# Variants of a minibinder against a bacterial PIN domain-containing protein

The covered surface of the target, a bacterial PIN domain-containing protein, combined exposed backbone, a hydrophobic patch and an arginine-bearing rim. The 66-residue binder laid two helices across it and hydrogen-bonded an extended loop to that backbone, with its third helix alongside.

Target sequence: MADFAISVVTVDEIAYGLSWRPNARIEAWFDGFLRRHPIFPVTEAIARRAGELRGAFAARGIKRSQADMMIAATAQIHALTLATRNEDDFRGCGIPVLNPFSP

Starting binder: MTPKEKAREAFEQFRNLFEEAAREDEGGSEEAKKYYKWLLDSLNLIVLGGDPEKAKELKKKYYPDQ

The predicted pose of the binder on its target:
Amino acid sequence: MADFAISVVTVDEIAYGLSWRPNARIEAWFDGFLRRHPIFPVTEAIARRAGELRGAFAARGIKRSQADMMIAATAQIHALTLATRNEDDFRGCGIPVLNPFSP
Amino acid sequence: MTPKEKAREAFEQFRNLFEEAAREDEGGSEEAKKYYKWLLDSLNLIVLGGDPEKAKELKKKYYPDQ
């Protein structure tokens, strides 16, 4: 039973980095991770929600990354918790966030 | 294991690989360290194990062959 899912956006970012700076151990670990865990696509509903989130932040003068808002929208649409080291990047997105290293 | 403990374990495995790479790449240059930190920070996991009925629903909808 899979404990986690991962966004296709995260797959894009990791693949970009590993194509630019290959590392066999990271590649093997990540390939194994992707075989054990579902990958969530960016659907139209998720893309629309991500754009709305990013636009709402921008209207208030707050810059948010496109990738992060797509990830946040994925968790929000599915009503799931996001585990991240960077909880400040997701503050105000209306999703539960878990930092695995916080007390 | 709790969902938080499982998440910590997964993030620690990932972090250890990146920290090793950061030390080895370009002799541990500041540019390499920044790159691997960015790559590590790109890891964001969506928790499924805390709600088994939700996990079943999503698996059925998106991954019917798994």

All structures and outcomes here were computed, and none was tested experimentally. Each mutant was compared with the baseline, the best design up to that point. Replaced residues belong to the binder, and their contact partners to the target.

1. Ala10→Leu and Ala21→Asn replaced alanines that rested on Phe4 and grazed Asn23 and Ile26, respectively. The mutant probably bound about as strongly as the starting design. Leu10 reached Trp29 and Phe33 too, and Asn21 hydrogen-bonded to Asn23, without evident benefit.

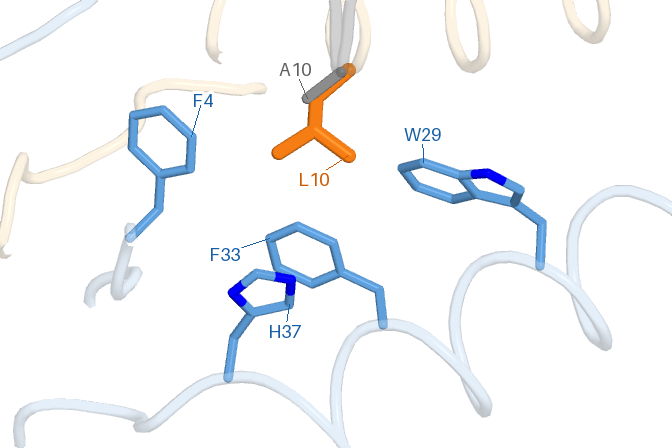
Ala10→Leu beside Phe4, Trp29 and Phe33, with the old side chain gray, the new one orange and target residues blue. Here and below, any dashes link polar atoms that lie close in one sampled model; only those that persist from model to model count as bonds in the text.

2. Glu20→Asp shortened a side chain salt-bridged to Arg25. The binding prediction was essentially no change. The bridge survived, suggesting that either carboxylate could reach.

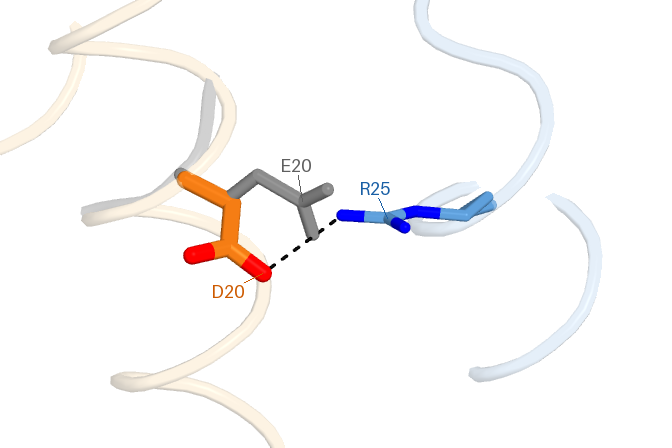
Glu20→Asp beside target Arg25.

3. Leu58→His altered a contact with Phe40. This sequence bound with similar predicted tightness. Histidine still lay against Phe40, which apparently accepted a more polar neighbour.

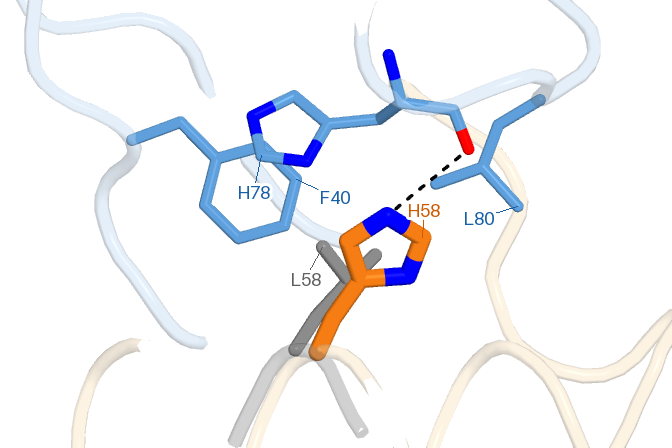
Leu58→His with target Phe40, His78 and Leu80.

4. Lys4→Thr replaced a lysine hydrogen-bonded to the target's C-terminal tail, and Leu48→Tyr a leucine against Asp3, Phe4, Ala5 and Pro38. The mutant was expected to bind about as strongly. Thr4 lost those bonds while Tyr48 added Ala2 and Leu80, so the effects may have cancelled.

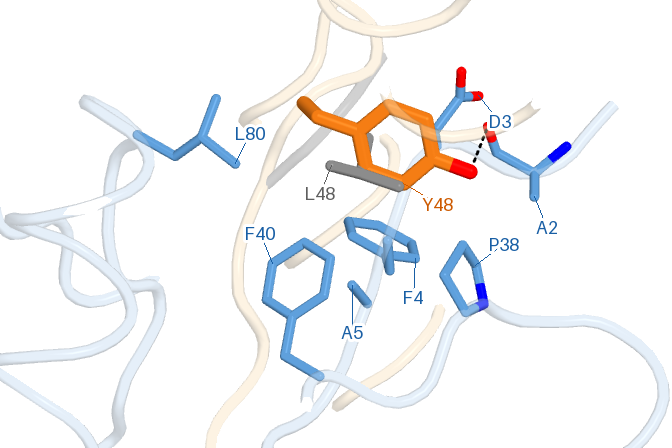
Leu48→Tyr with target Ala2, Phe4, Pro38 and Leu80.

5. Leu58→Ile, Lys59→Arg and Tyr63→Arg came together. Leu58 had touched Phe40, Lys59 had no steady partner, and Tyr63 had met Pro38 and Ile39. The prediction was a gain in binding, and this became the baseline. Ile58 covered both Pro38 and Phe40, Arg59 formed a salt bridge with Asp3, and Arg63 made no lasting contact. The new packing and charge pairing may have outweighed losing the tyrosine, though no replacement was tested alone.

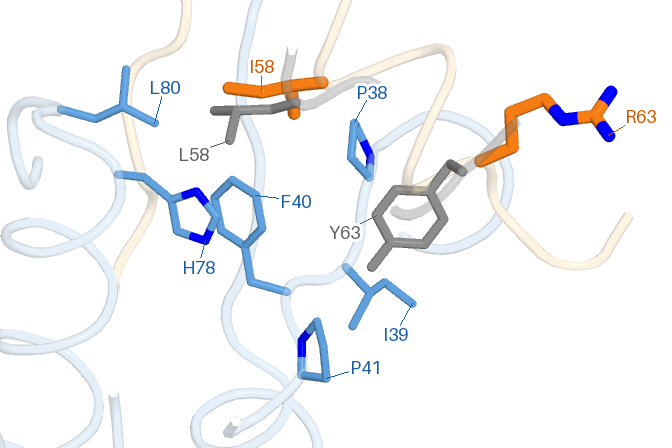
Leu58→Ile and Tyr63→Arg with target Pro38, Ile39 and Phe40.

6. Lys4→Gln replaced the lysine that lay on Leu98 and Pro100 and hydrogen-bonded to Ser102 and Pro103. Modelled binding was about as tight as before. Glutamine bonded to the backbone of Asn99, Pro100 and Ser102, so a positive charge seemed unnecessary here.

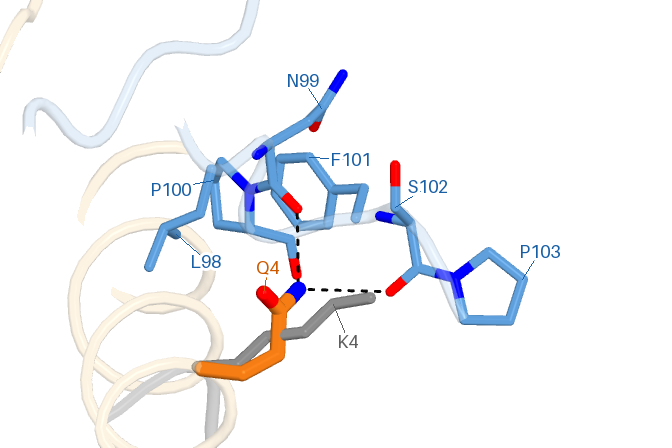
Lys4→Gln along target Leu98 to Pro103.

7. Tyr35→Phe removed the hydroxyl from a residue that sat against Gly17, Trp20 and Arg21 and hydrogen-bonded to the Gly17 backbone. The mutant was predicted to bind more strongly and was carried forward. The ring kept its packing without the bond, and elsewhere binder Glu24 paired with Arg25. The hydroxyl may not have repaid the cost of shedding water in this background.

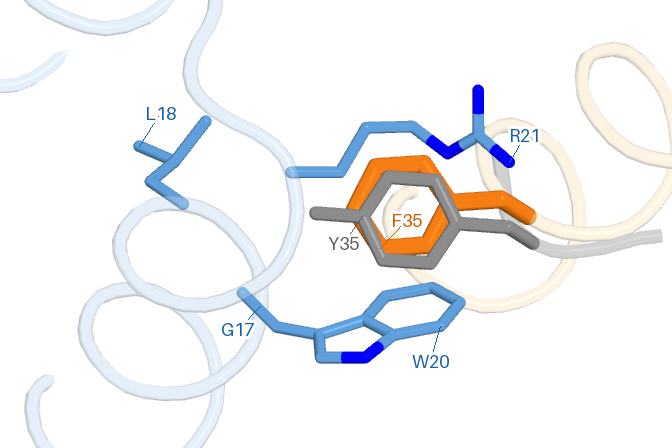
Tyr35→Phe with target Gly17, Trp20 and Arg21.

8. Phe18→Asn removed a ring from Ile26 and Trp29, while Ser42→Leu enlarged a residue that only brushed Thr10, Glu13 and Ile14. The computed result was a gain in binding, giving a new baseline. Asn18 scarcely reached Ile26, whereas Leu42 settled against Glu13 and Ile14. Better filling there was a possible cause, but the replacements were not separated.

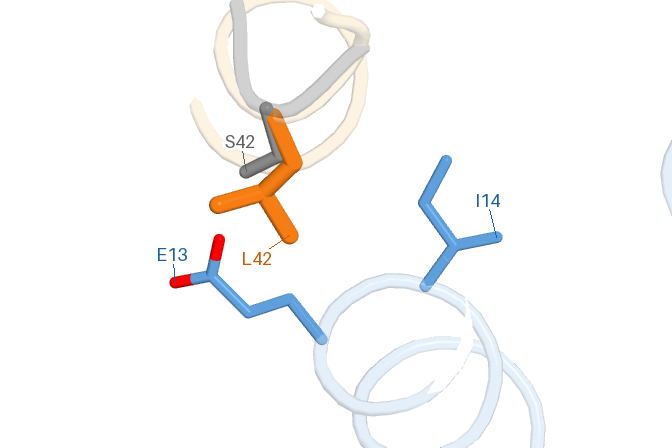
Ser42→Leu beside target Glu13 and Ile14.

9. Lys54→Arg changed a lysine that touched Leu80 and bonded to the backbone of His78 and Ala79. The sequence bound with much the same predicted tightness. Arginine kept the His78 bond and leaned on that residue, apparently an even exchange.

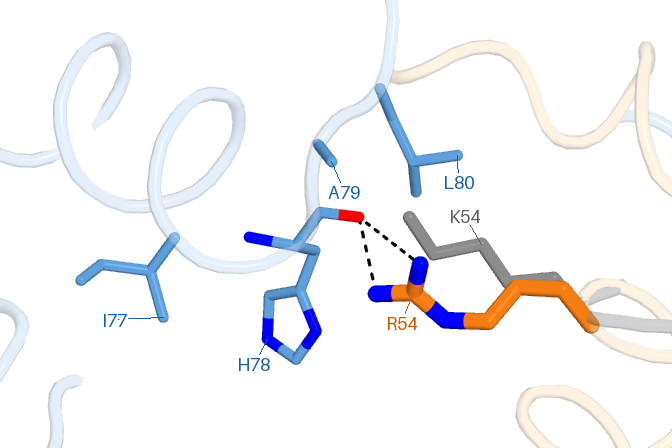
Lys54→Arg near target His78, Ala79 and Leu80.

10. Phe35→Tyr returned the hydroxyl to the ring against Gly17, Trp20 and Arg21. The mutant probably bound about as strongly, and the baseline kept Phe35. The Gly17 hydrogen bond reappeared. Phenylalanine's earlier advantage may therefore have depended on the surrounding sequence; the contacts did not explain why.

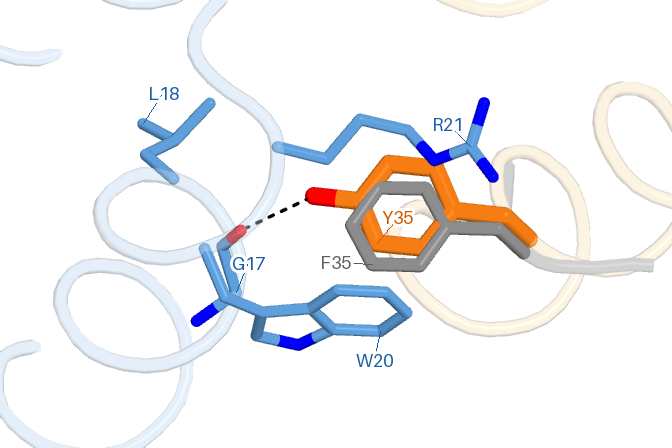
Phe35→Tyr with target Gly17, Trp20 and Arg21.

11. Lys6→Ala, Leu42→Ala and Asp65→Tyr changed, respectively, a salt-bridge partner of Asp3, the leucine on Glu13 and Ile14, and a residue without steady contact. The prediction was no real change in binding. The bridge and most packing at position 42 disappeared, but Tyr65 engaged Arg35, and binder Phe14 and Leu39 met Ile14. Either these compensated or Leu42 mattered little by itself.

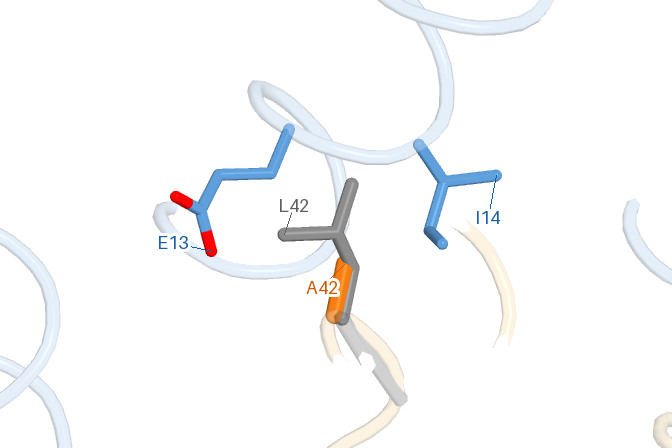
Leu42→Ala beside target Glu13 and Ile14.

12. Asn18→Leu and Ala32→Ser replaced residues that skimmed Ile26 and Arg21, respectively. Computed binding stayed about as tight. Leu18 made proper contact with Ile26 and Ser32 remained marginal, suggesting that hydrophobic bulk at position 18 offered little.

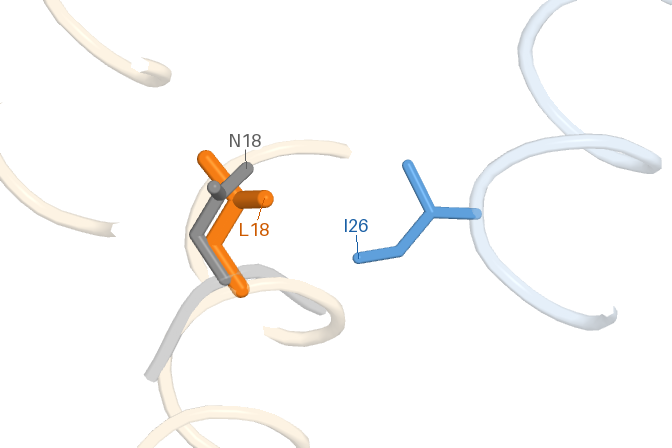
Asn18→Leu beside target Ile26.

13. Arg8→Glu, Ala10→Val and Glu12→Asn altered the first helix. Arg8 had lain on Pro100 and Phe101, Ala10 near Phe4 and Trp29, and Glu12 on Phe101. The mutant was expected to bind about as strongly. Val10 fitted against Phe4, Trp29 and Phe33, while Glu8 lost Phe101 and Asn12 retained it. Again, enlarging position 10 brought no net benefit.

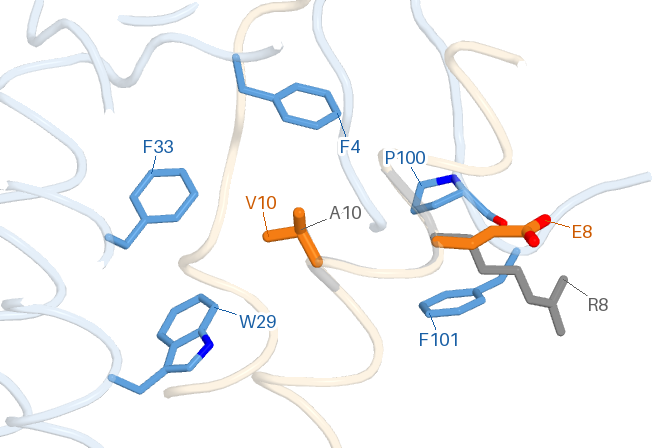
Ala10→Val and Arg8→Glu with target Phe4, Trp29, Phe33 and Pro100.

14. Asp25→Glu, Tyr36→Asp and Leu45→Phe were combined. Asp25 had paired with Arg21, Tyr36 had touched Ile26, and Leu45 had nestled among Phe4, Ile6 and Phe33. The prediction was a large loss of binding. Glu25 kept the salt bridge, but Asp36 left Ile26, and Phe45 lost Ile6 while keeping its backbone bond to Ala83. A poorly fitting ring, a charge replacing hydrophobic contact, or both could have been responsible.

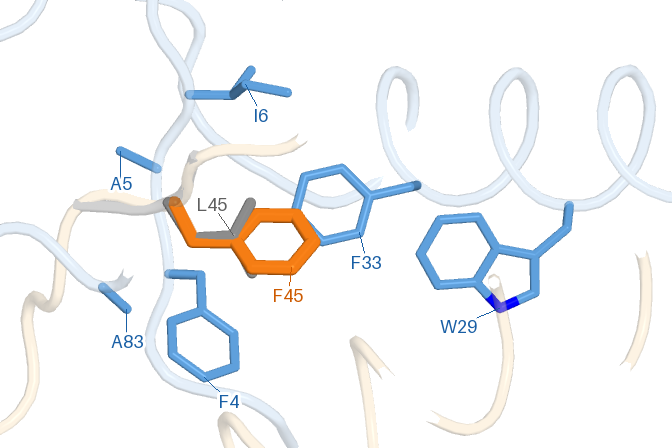
Leu45→Phe among target Phe4, Ile6, Phe33 and Ala83.

15. Leu17→Val shortened a side chain spanning Arg25, Ile26 and Trp29, and Glu31→Asp one that hardly reached Arg21. The sequence bound with similar modelled tightness. Val17 retained only Ile26 and Asp31 stayed peripheral, so leucine's extra reach appeared dispensable.

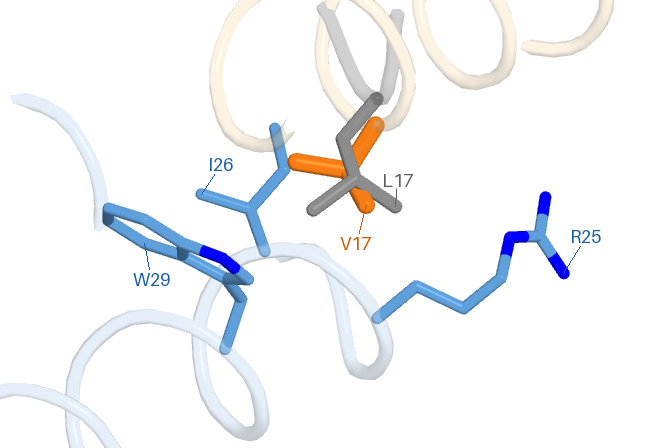
Leu17→Val with target Arg25, Ile26 and Trp29.

16. Asp25→Asn and Tyr36→Leu altered the partners of Arg21 and Ile26, while Tyr62→Phe changed a ring against Pro38, Phe40, Pro41 and His78. The mutant was predicted to bind less strongly. Asn25 lost the salt bridge, Leu36 only grazed Ile26, and Phe62 kept its packing but lost a backbone bond to Ile39. Any of these might have contributed; as in mutant 14, both Asp25 and Tyr36 had been replaced.

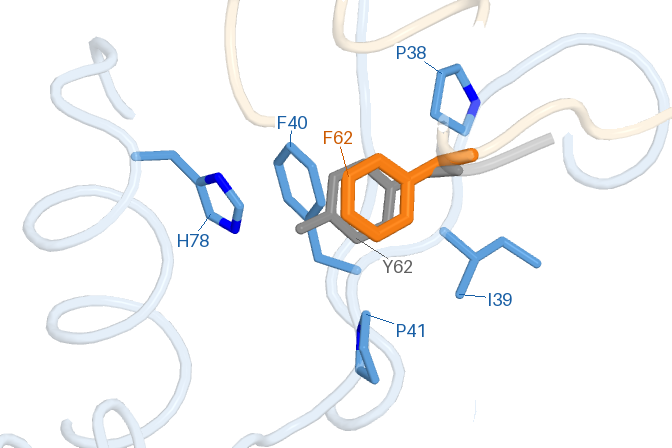
Tyr62→Phe with target Pro38 to Pro41 and His78.

17. Phe35→Asp, Leu42→His and Arg59→Phe replaced the ring on Gly17, Trp20 and Arg21, the leucine on Glu13 and Ile14, and an arginine by then lying against Met1 and Ala2. The computed result was essentially no change in binding. Asp35 hydrogen-bonded to Trp20 and paired with Arg21, His42 kept Glu13, and Phe59 touched Met1, Ala2 and Pro38. Polar bonds plausibly stood in for ring packing at position 35.

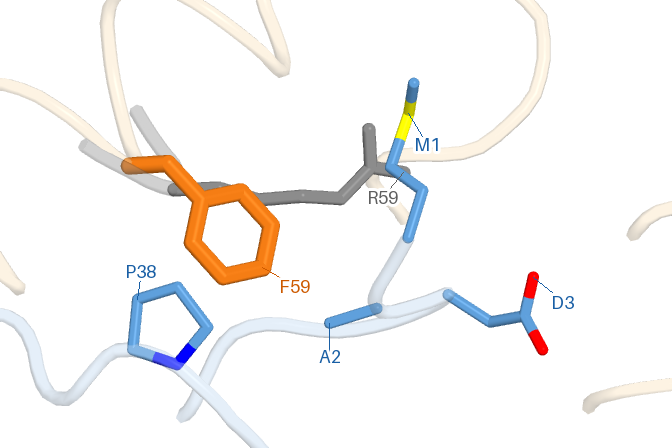
Arg59→Phe near target Met1, Ala2 and Pro38.

18. Gln13→Phe replaced a hydrogen-bond partner of Trp29, and Leu48→Glu the leucine against Asp3, Phe4, Ala5 and Pro38. This sequence was predicted to bind far more loosely. Phe13 touched Trp29 without the bond, and Glu48 retained only Asp3, including their backbone pairing. Losing hydrophobic packing while placing a carboxylate beside Asp3 seemed the likelier cause, since tyrosine had been tolerated there, but Phe13 could have contributed.

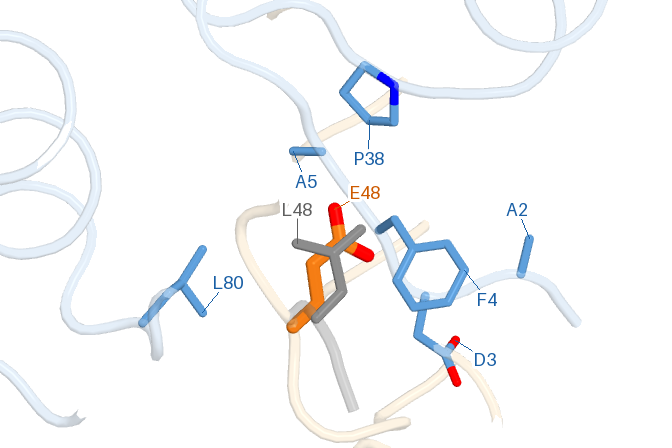
Leu48→Glu with target Asp3, Phe4, Ala5 and Pro38.

Mutant 8 was the best design overall, with predicted binding far better than that of the start. It carried Phe18→Asn, Tyr35→Phe, Ser42→Leu, Leu58→Ile, Lys59→Arg and Tyr63→Arg.

Final binder: MTPKEKAREAFEQFRNLNEEAAREDEGGSEEAKKFYKWLLDLLNLIVLGGDPEKAKEIRKKYRPDQ

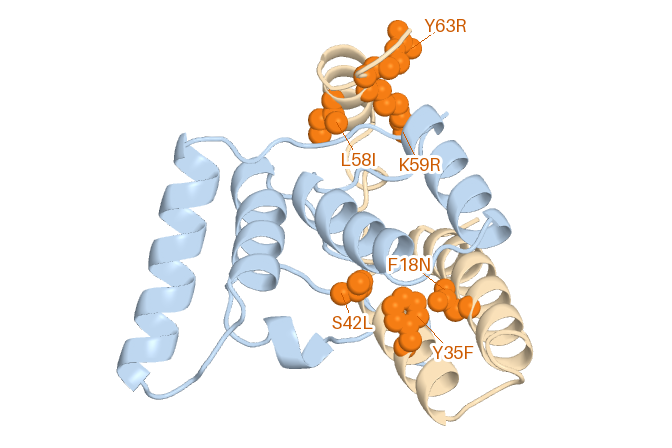
The final complex, with the target pale blue, the binder pale orange and side chains differing from the start as orange spheres.

The predictions favored a binder whose loop, Leu45 to Leu48, paired with the backbone of target Asp3, Ala5, Thr81 and Ala83 while presenting hydrophobic side chains. Around it, binder Phe11 lay against target Pro100 and Phe101, and binder Asp41 paired with target Arg85, though neither was varied. The preferred design also placed Ile58 and Tyr62 over target Pro38 and Phe40, Phe35 against target Trp20, Leu42 against target Ile14, Tyr36 on target Ile26, and acidic residues opposite target Arg21 and Arg25.

Binder positions 4, 35, 42 and 58 accepted varied chemistry, and added bulk at 10 or 18 showed no advantage. The changes to avoid, all inferred from combined replacements, were an acid at 48 alongside phenylalanine at 13, an aromatic ring at 45, and replacing Asp25 and Tyr36 together.